The target was a DUF5318 domain-containing protein from Actinomycetes.

Target sequence: MWSQREVIDYALQRRSTLEALRRPGRQLARMEACDADPMLVRAAKHHGEQTKIKCPVCAKTDLVNLHYVFGEQLGQYSGRIKQTPELDKMAHEFGEFKVVVVEVCLECHWNHMILSYLLGDGVKRKPPRRQQTVEDIYG

Starting nanobody (VHH) binder, numbered sequentially: QVQLQESGGGLVQAGGSLRLSCAASGSFSSNDILGWYRQAPGKQREFVAISDPGWIQYAGSVKGRFTISRDNAKNTVYLQMNSLEPEDTAVYYCNVFRHHAPYWGQGTQVTVSA

All structures and binding outcomes described here were computed, not measured.

The first mutant made the changes I50L, D52E and Y58Q in CDR2 of the starting binder, the initial baseline. I50 had rested against target F70, D52 had formed a salt bridge with target K98, and Y58 had grazed target E72. In short, the prediction was worse binding. No reliable pose emerged, so the responsible change could not be identified.

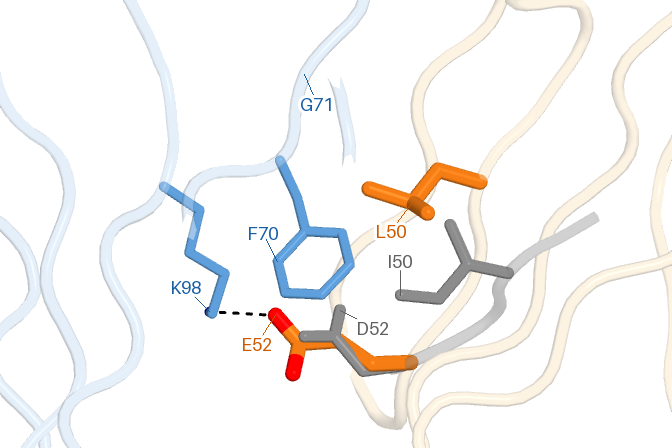
Binder changes D52E and I50L are shown with target F70, G71 and K98, with old side chains gray, new ones orange and target residues blue. Each close-up shows one of several predicted models, with close polar atoms joined by dashes; the discussion ignores those that don't recur across predictions.

P102I replaced a CDR3 proline that lay against target L40. When binding was modelled, the change hurt it. The complex could not be placed with confidence; proline's rigidity may have supported this baseline's loop shape.

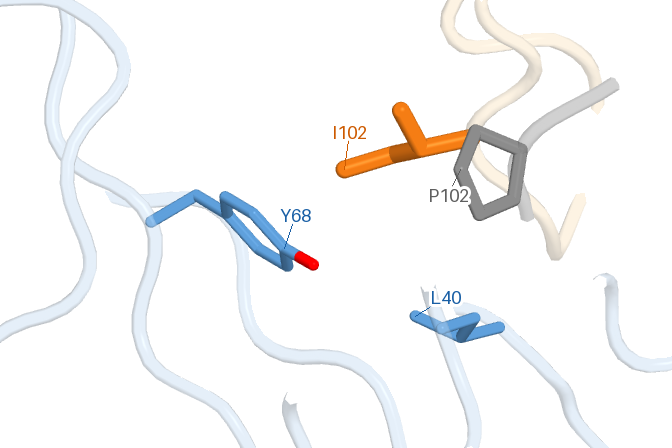
Binder change P102I is shown with target L40 and Y68.

I50M and Y58H, in CDR2 beside target F70 and E72 respectively, were combined with F97L in CDR3. F97 had contacted target Y68, F70, V100, V102 and M113. Grafting these changes onto the baseline loosened its predicted grip. The new contacts were uncertain, although leucine may have covered this hydrophobic patch less fully than a ring.

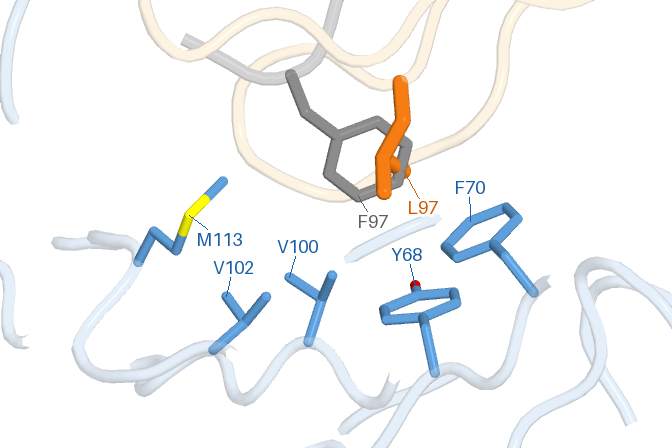
Binder change F97L is shown with target Y68, F70, V100, V102 and M113.

I50R alone altered the CDR2 contact with target F70. The model suggested that it might make the binder less potent than the baseline. No dependable pose was found, and a long, charged side chain was plausibly a poor substitute for compact hydrophobic packing.

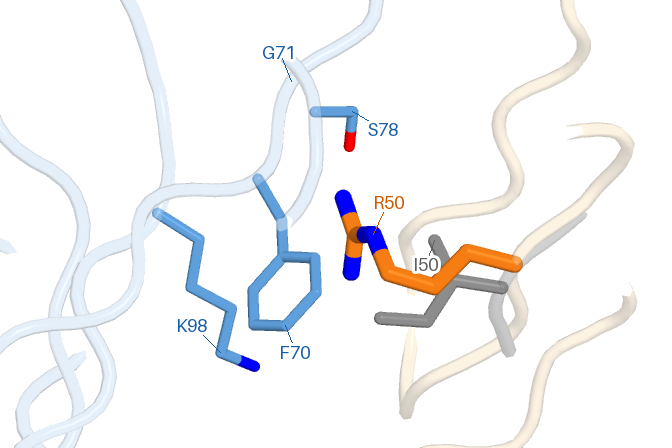
Binder change I50R is shown with target F70, G71, S78 and K98.

G54T in CDR2 accompanied A101L and P102I in CDR3. G54 had lacked a stable contact, the A101 backbone had hydrogen-bonded to target N111, and P102 had touched target L40. The prediction flagged a possible affinity gain, and this mutant became the baseline. In a shifted pose, L101 met target D37, M39 and L40, I102 met target Y68, F70 and G79, and T54 brushed target I8. Binder I33 also moved from target V100 to F70. Broader hydrophobic packing may have helped, and the effect of P102I, unfavorable alone, apparently depended on or was outweighed by its companions.

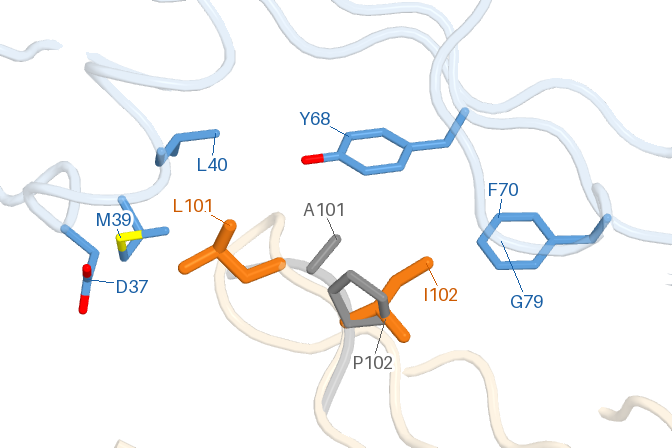
Binder changes A101L and P102I are shown with target D37, M39, L40, Y68, F70 and G79, with the old binder laid onto the new pose.

N31V and I33L in CDR1 were combined with F97D in CDR3. N31 had skimmed target Y10, Q13 and M113, I33 had contacted target F70, and F97 had covered target Y68, F70, V100 and M113. In the model, this mutant looked like a far worse binder than the baseline. It had no reliable pose. Burying a carboxylate in a hydrophobic patch was a plausible cause, though not tested separately.

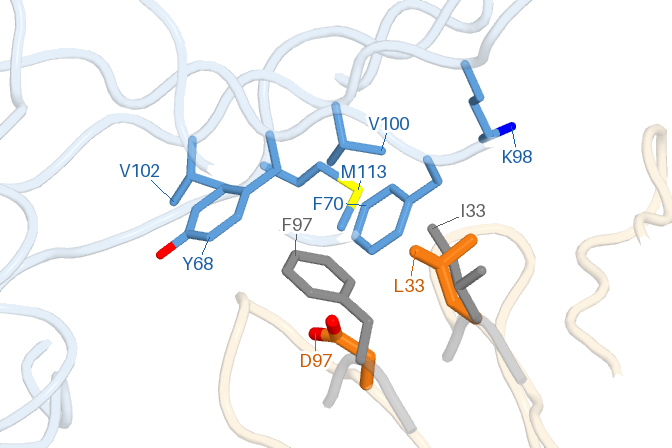
Binder changes F97D and I33L are shown with target Y68, F70, V100 and M113.

S29T in CDR1 was paired with H100F in CDR3. S29 had made no lasting contact, whereas H100 had nestled among target L40, V102, N111 and H112, hydrogen-bonding to N111 and, through its own backbone, to target Y68. The computed verdict was likely better binding, and both changes were kept. F100 gave up the N111 hydrogen bond, retained the other contacts and reached target M113. Binder W55 and Q57 gained hydrogen bonds to target E96. Phenylalanine probably suited this partly nonpolar pocket, although S29T may also have contributed.

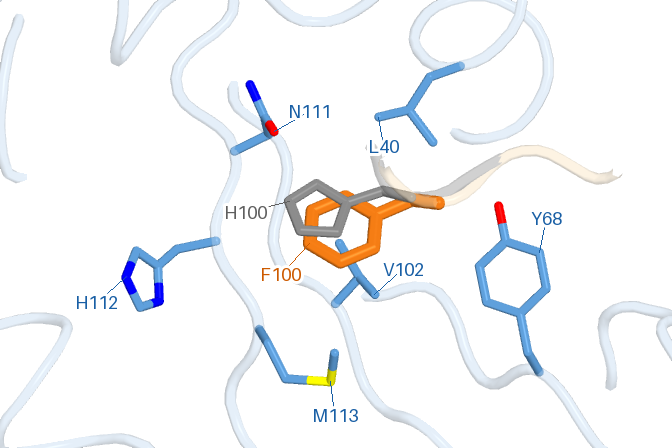
Binder change H100F is shown with target L40, Y68, V102, N111, H112 and M113.

T54N and F100I changed a CDR2 residue that grazed target E6 and K98, and the CDR3 ring seated among target L40, V102 and N111 to M113. On evaluation, the pair greatly hurt predicted binding. The pose was unresolved, but branched isoleucine may have fitted poorly where a flat ring had sat.

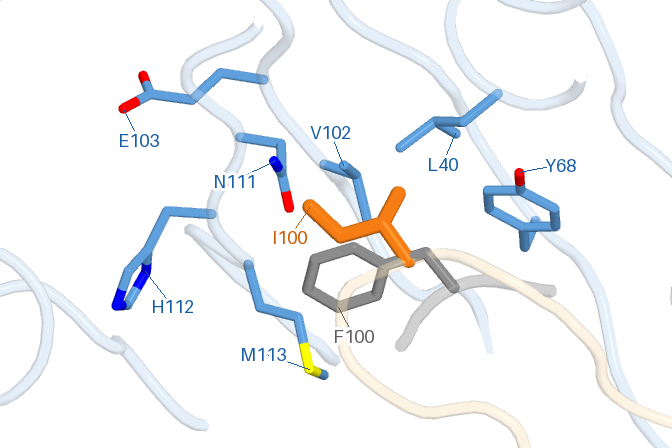
Binder change F100I is shown with target L40, Y68, V102, N111, H112 and M113.

F97Y and L101F both lay in CDR3, where F97 had contacted target Y68, F70 and V100, and L101 target D37, M39 and L40. Adding them to the baseline greatly loosened its modelled grip. No trustworthy pose remained; either the added hydroxyl or the bulkier residue 101 could have crowded the interface.

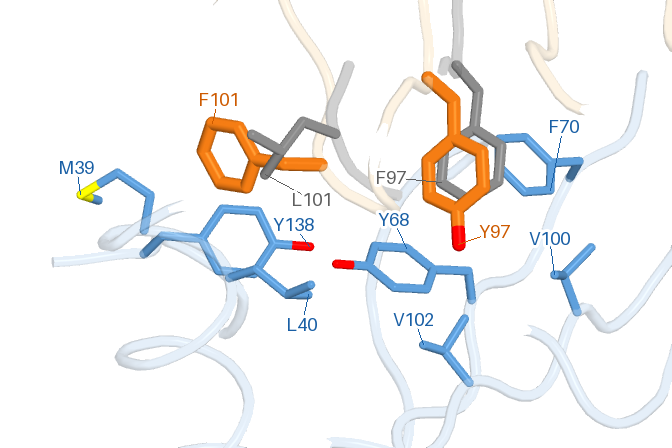
Binder changes F97Y and L101F are shown with target M39, L40, Y68, F70 and V100.

I33F in CDR1 accompanied F97K in CDR3. I33 had touched target F70 and K98, and F97 target Y68, F70 and V100. The prediction suggested a binder far less potent than the baseline. New contacts could not be assigned, but lysine would have brought charge to a hydrophobic surface, and F33 may have been too large.

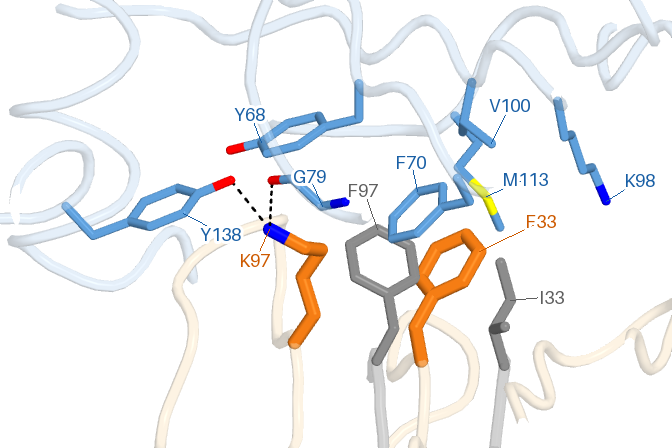
Binder changes F97K and I33F are shown with target Y68, F70, K98 and V100.

F97M and L101V altered the CDR3 contacts with target Y68, F70 and V100 and with target D37, M39 and L40, respectively. The model flagged a possible large loss of affinity. M97 no longer reached V100, V101 kept the same partners, and binder W55 and Q57 lost their hydrogen bonds to target E96. The smaller side chains probably filled the interface less completely.

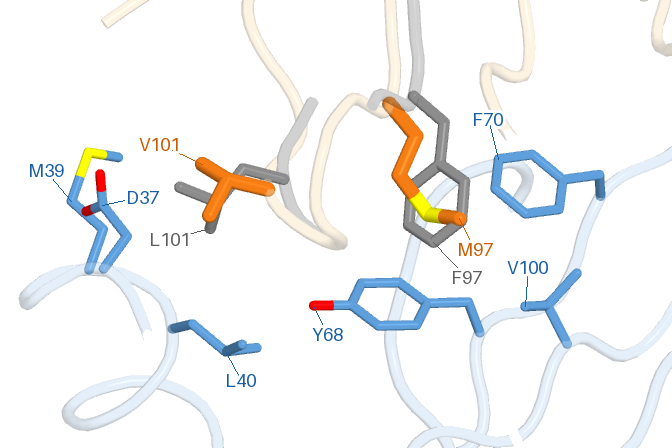
Binder changes L101V and F97M are shown with target D37, M39, L40, Y68, F70 and V100.

N31I in CDR1 was combined with the reversions T54G and F100H. N31 had rested on target M113, T54 had brushed target E6 and K98, and F100 had occupied the pocket beside M113. This mutant looked far worse than the baseline in predicted binding. Neither I31 nor G54 held a contact, and H100 regained its hydrogen bond to target N111 but left M113. The hydrogen bonds to target E96 also disappeared. Reduced packing around M113 may have contributed.

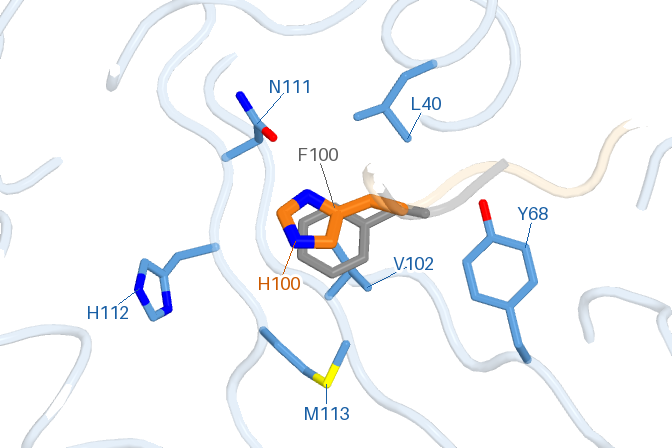
Binder change F100H is shown with target L40, Y68, V102, N111, H112 and M113.

I33F, T54D and L101F changed one residue in each CDR. I33 had contacted target F70 and K98, T54 had skimmed target E6 and K98, and L101 had lain against target D37, M39 and L40. In brief, much worse binding was predicted. Without a reliable pose, crowding by the rings and repulsion between binder D54 and target E6 remained conjectures.

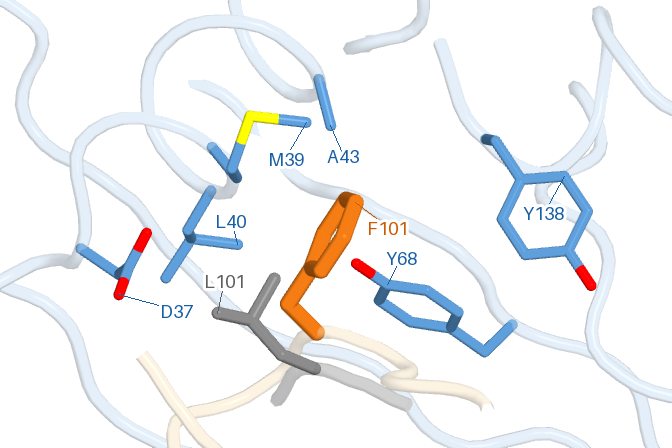
Binder change L101F is shown with target D37, M39, L40 and A43.

I50S alone replaced the CDR2 isoleucine resting on target F70. When evaluated, it hurt computed binding severely. S50 made no stable contact, and binder W55 lost both its packing against F70 and its hydrogen bond to target E96. Isoleucine therefore seemed to support a hydrophobic cluster that small, polar serine could not maintain.

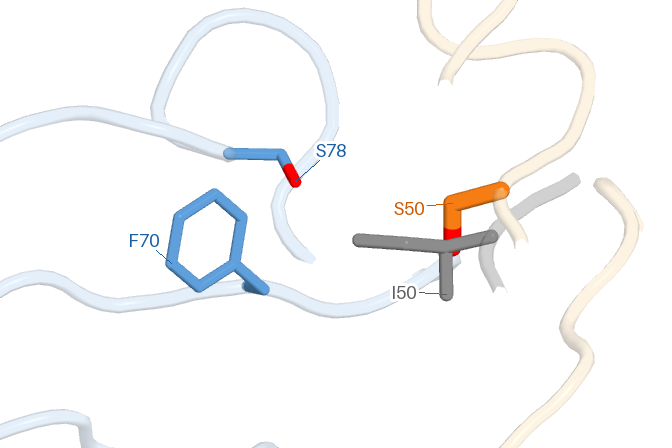
Binder change I50S is shown with target F70 and S78.

Q57R in CDR2 was paired with F97Y in CDR3. Q57 had touched target G71 and E72 and hydrogen-bonded to the target backbone at E72 and E96, while F97 had covered target Y68, F70 and V100. Grafting the pair onto the baseline sharply weakened its predicted hold. The pose was uncertain; disrupted hydrogen bonds or a buried tyrosine hydroxyl could have been responsible.

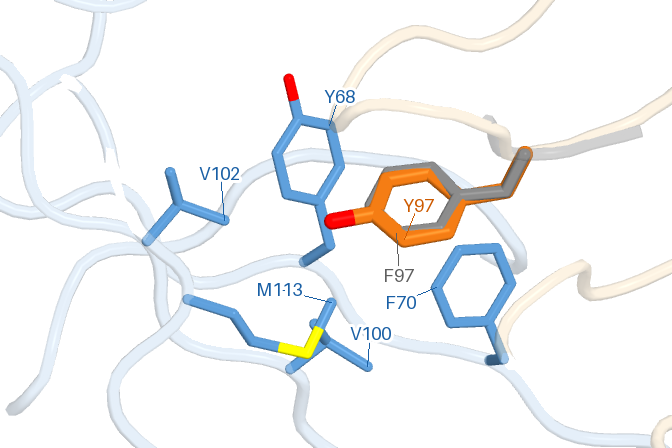
Binder change F97Y is shown with target Y68, F70, V100, V102 and M113.

L34V shortened a CDR1 residue with no persistent target contact. The model indicated that it might render the binder more potent, and this mutant became the baseline. V34 also stayed off the target, while contact with target G71 passed from binder Q57 to W55. These contacts did not explain the gain, which may have reflected packing within the nanobody.

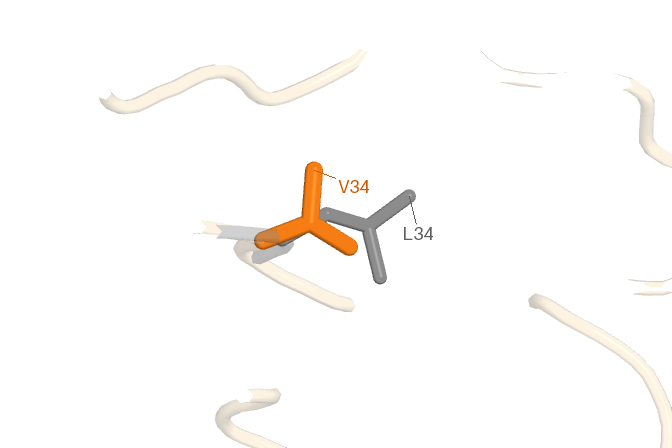
Binder change L34V is shown, with no target residue close enough to draw.

R98M changed a CDR3 residue that likewise lacked a stable target contact. It was flagged for a possible gain in predicted affinity and was retained. M98 formed no lasting contact either, while binder F47 lost contact with target G71 and G75, and binder W55 lost its hydrogen bond to target E96. The contacts left the improvement unexplained.

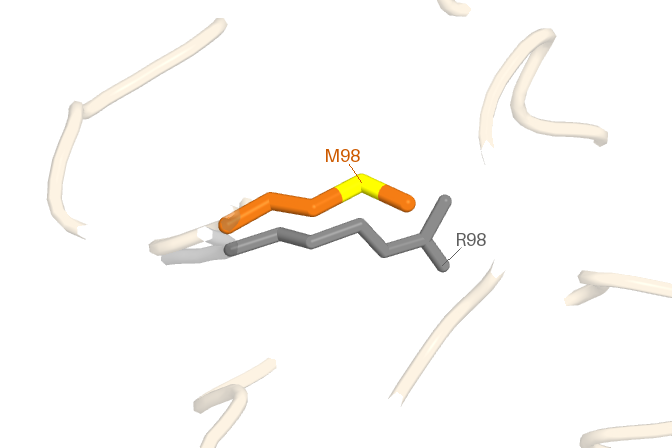
Binder change R98M is shown, with no target residue near enough to draw.

This mutant was the best design overall, carrying S29T, L34V, G54T, R98M, H100F, A101L and P102I. It was predicted to bind far better than the starting nanobody, with a confidently modelled interface.

Final sequence: QVQLQESGGGLVQAGGSLRLSCAASGSFTSNDIVGWYRQAPGKQREFVAISDPTWIQYAGSVKGRFTISRDNAKNTVYLQMNSLEPEDTAVYYCNVFMHFLIYWGQGTQVTVSA

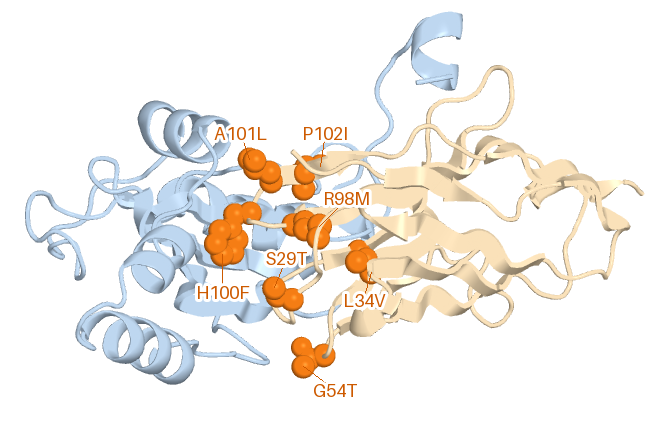
The whole final complex is shown with the target pale blue, the binder pale orange and side chains that differ from the start as orange spheres.

Overall, the predictions favored close hydrophobic packing by CDR3: binder F97 on target Y68, F70 and V100; binder F100 among target L40, V102 and N111 to M113; binder L101 on target D37, M39 and L40; and binder I102 on target F70 and G79. I102 was favored only in the company of T54 and L101. Binder I33, I50 and W55 completed the cluster around target F70, and binder N31 touched target M113. The favored design also kept two polar links, a salt bridge from binder D52 to target K98 and a hydrogen bond from binder Q57 to the backbone of target E72. Away from the interface, the predictions preferred valine at binder position 34 and methionine at 98.

The clearest changes to avoid were arginine and serine at binder position 50, each tested alone. The predictions also disfavored every mutant that replaced binder I33, F97, F100 or L101, even with another hydrophobic residue. Those changes always came with others, but they suggested that this target needed side chains matched in size and shape as well as hydrophobicity.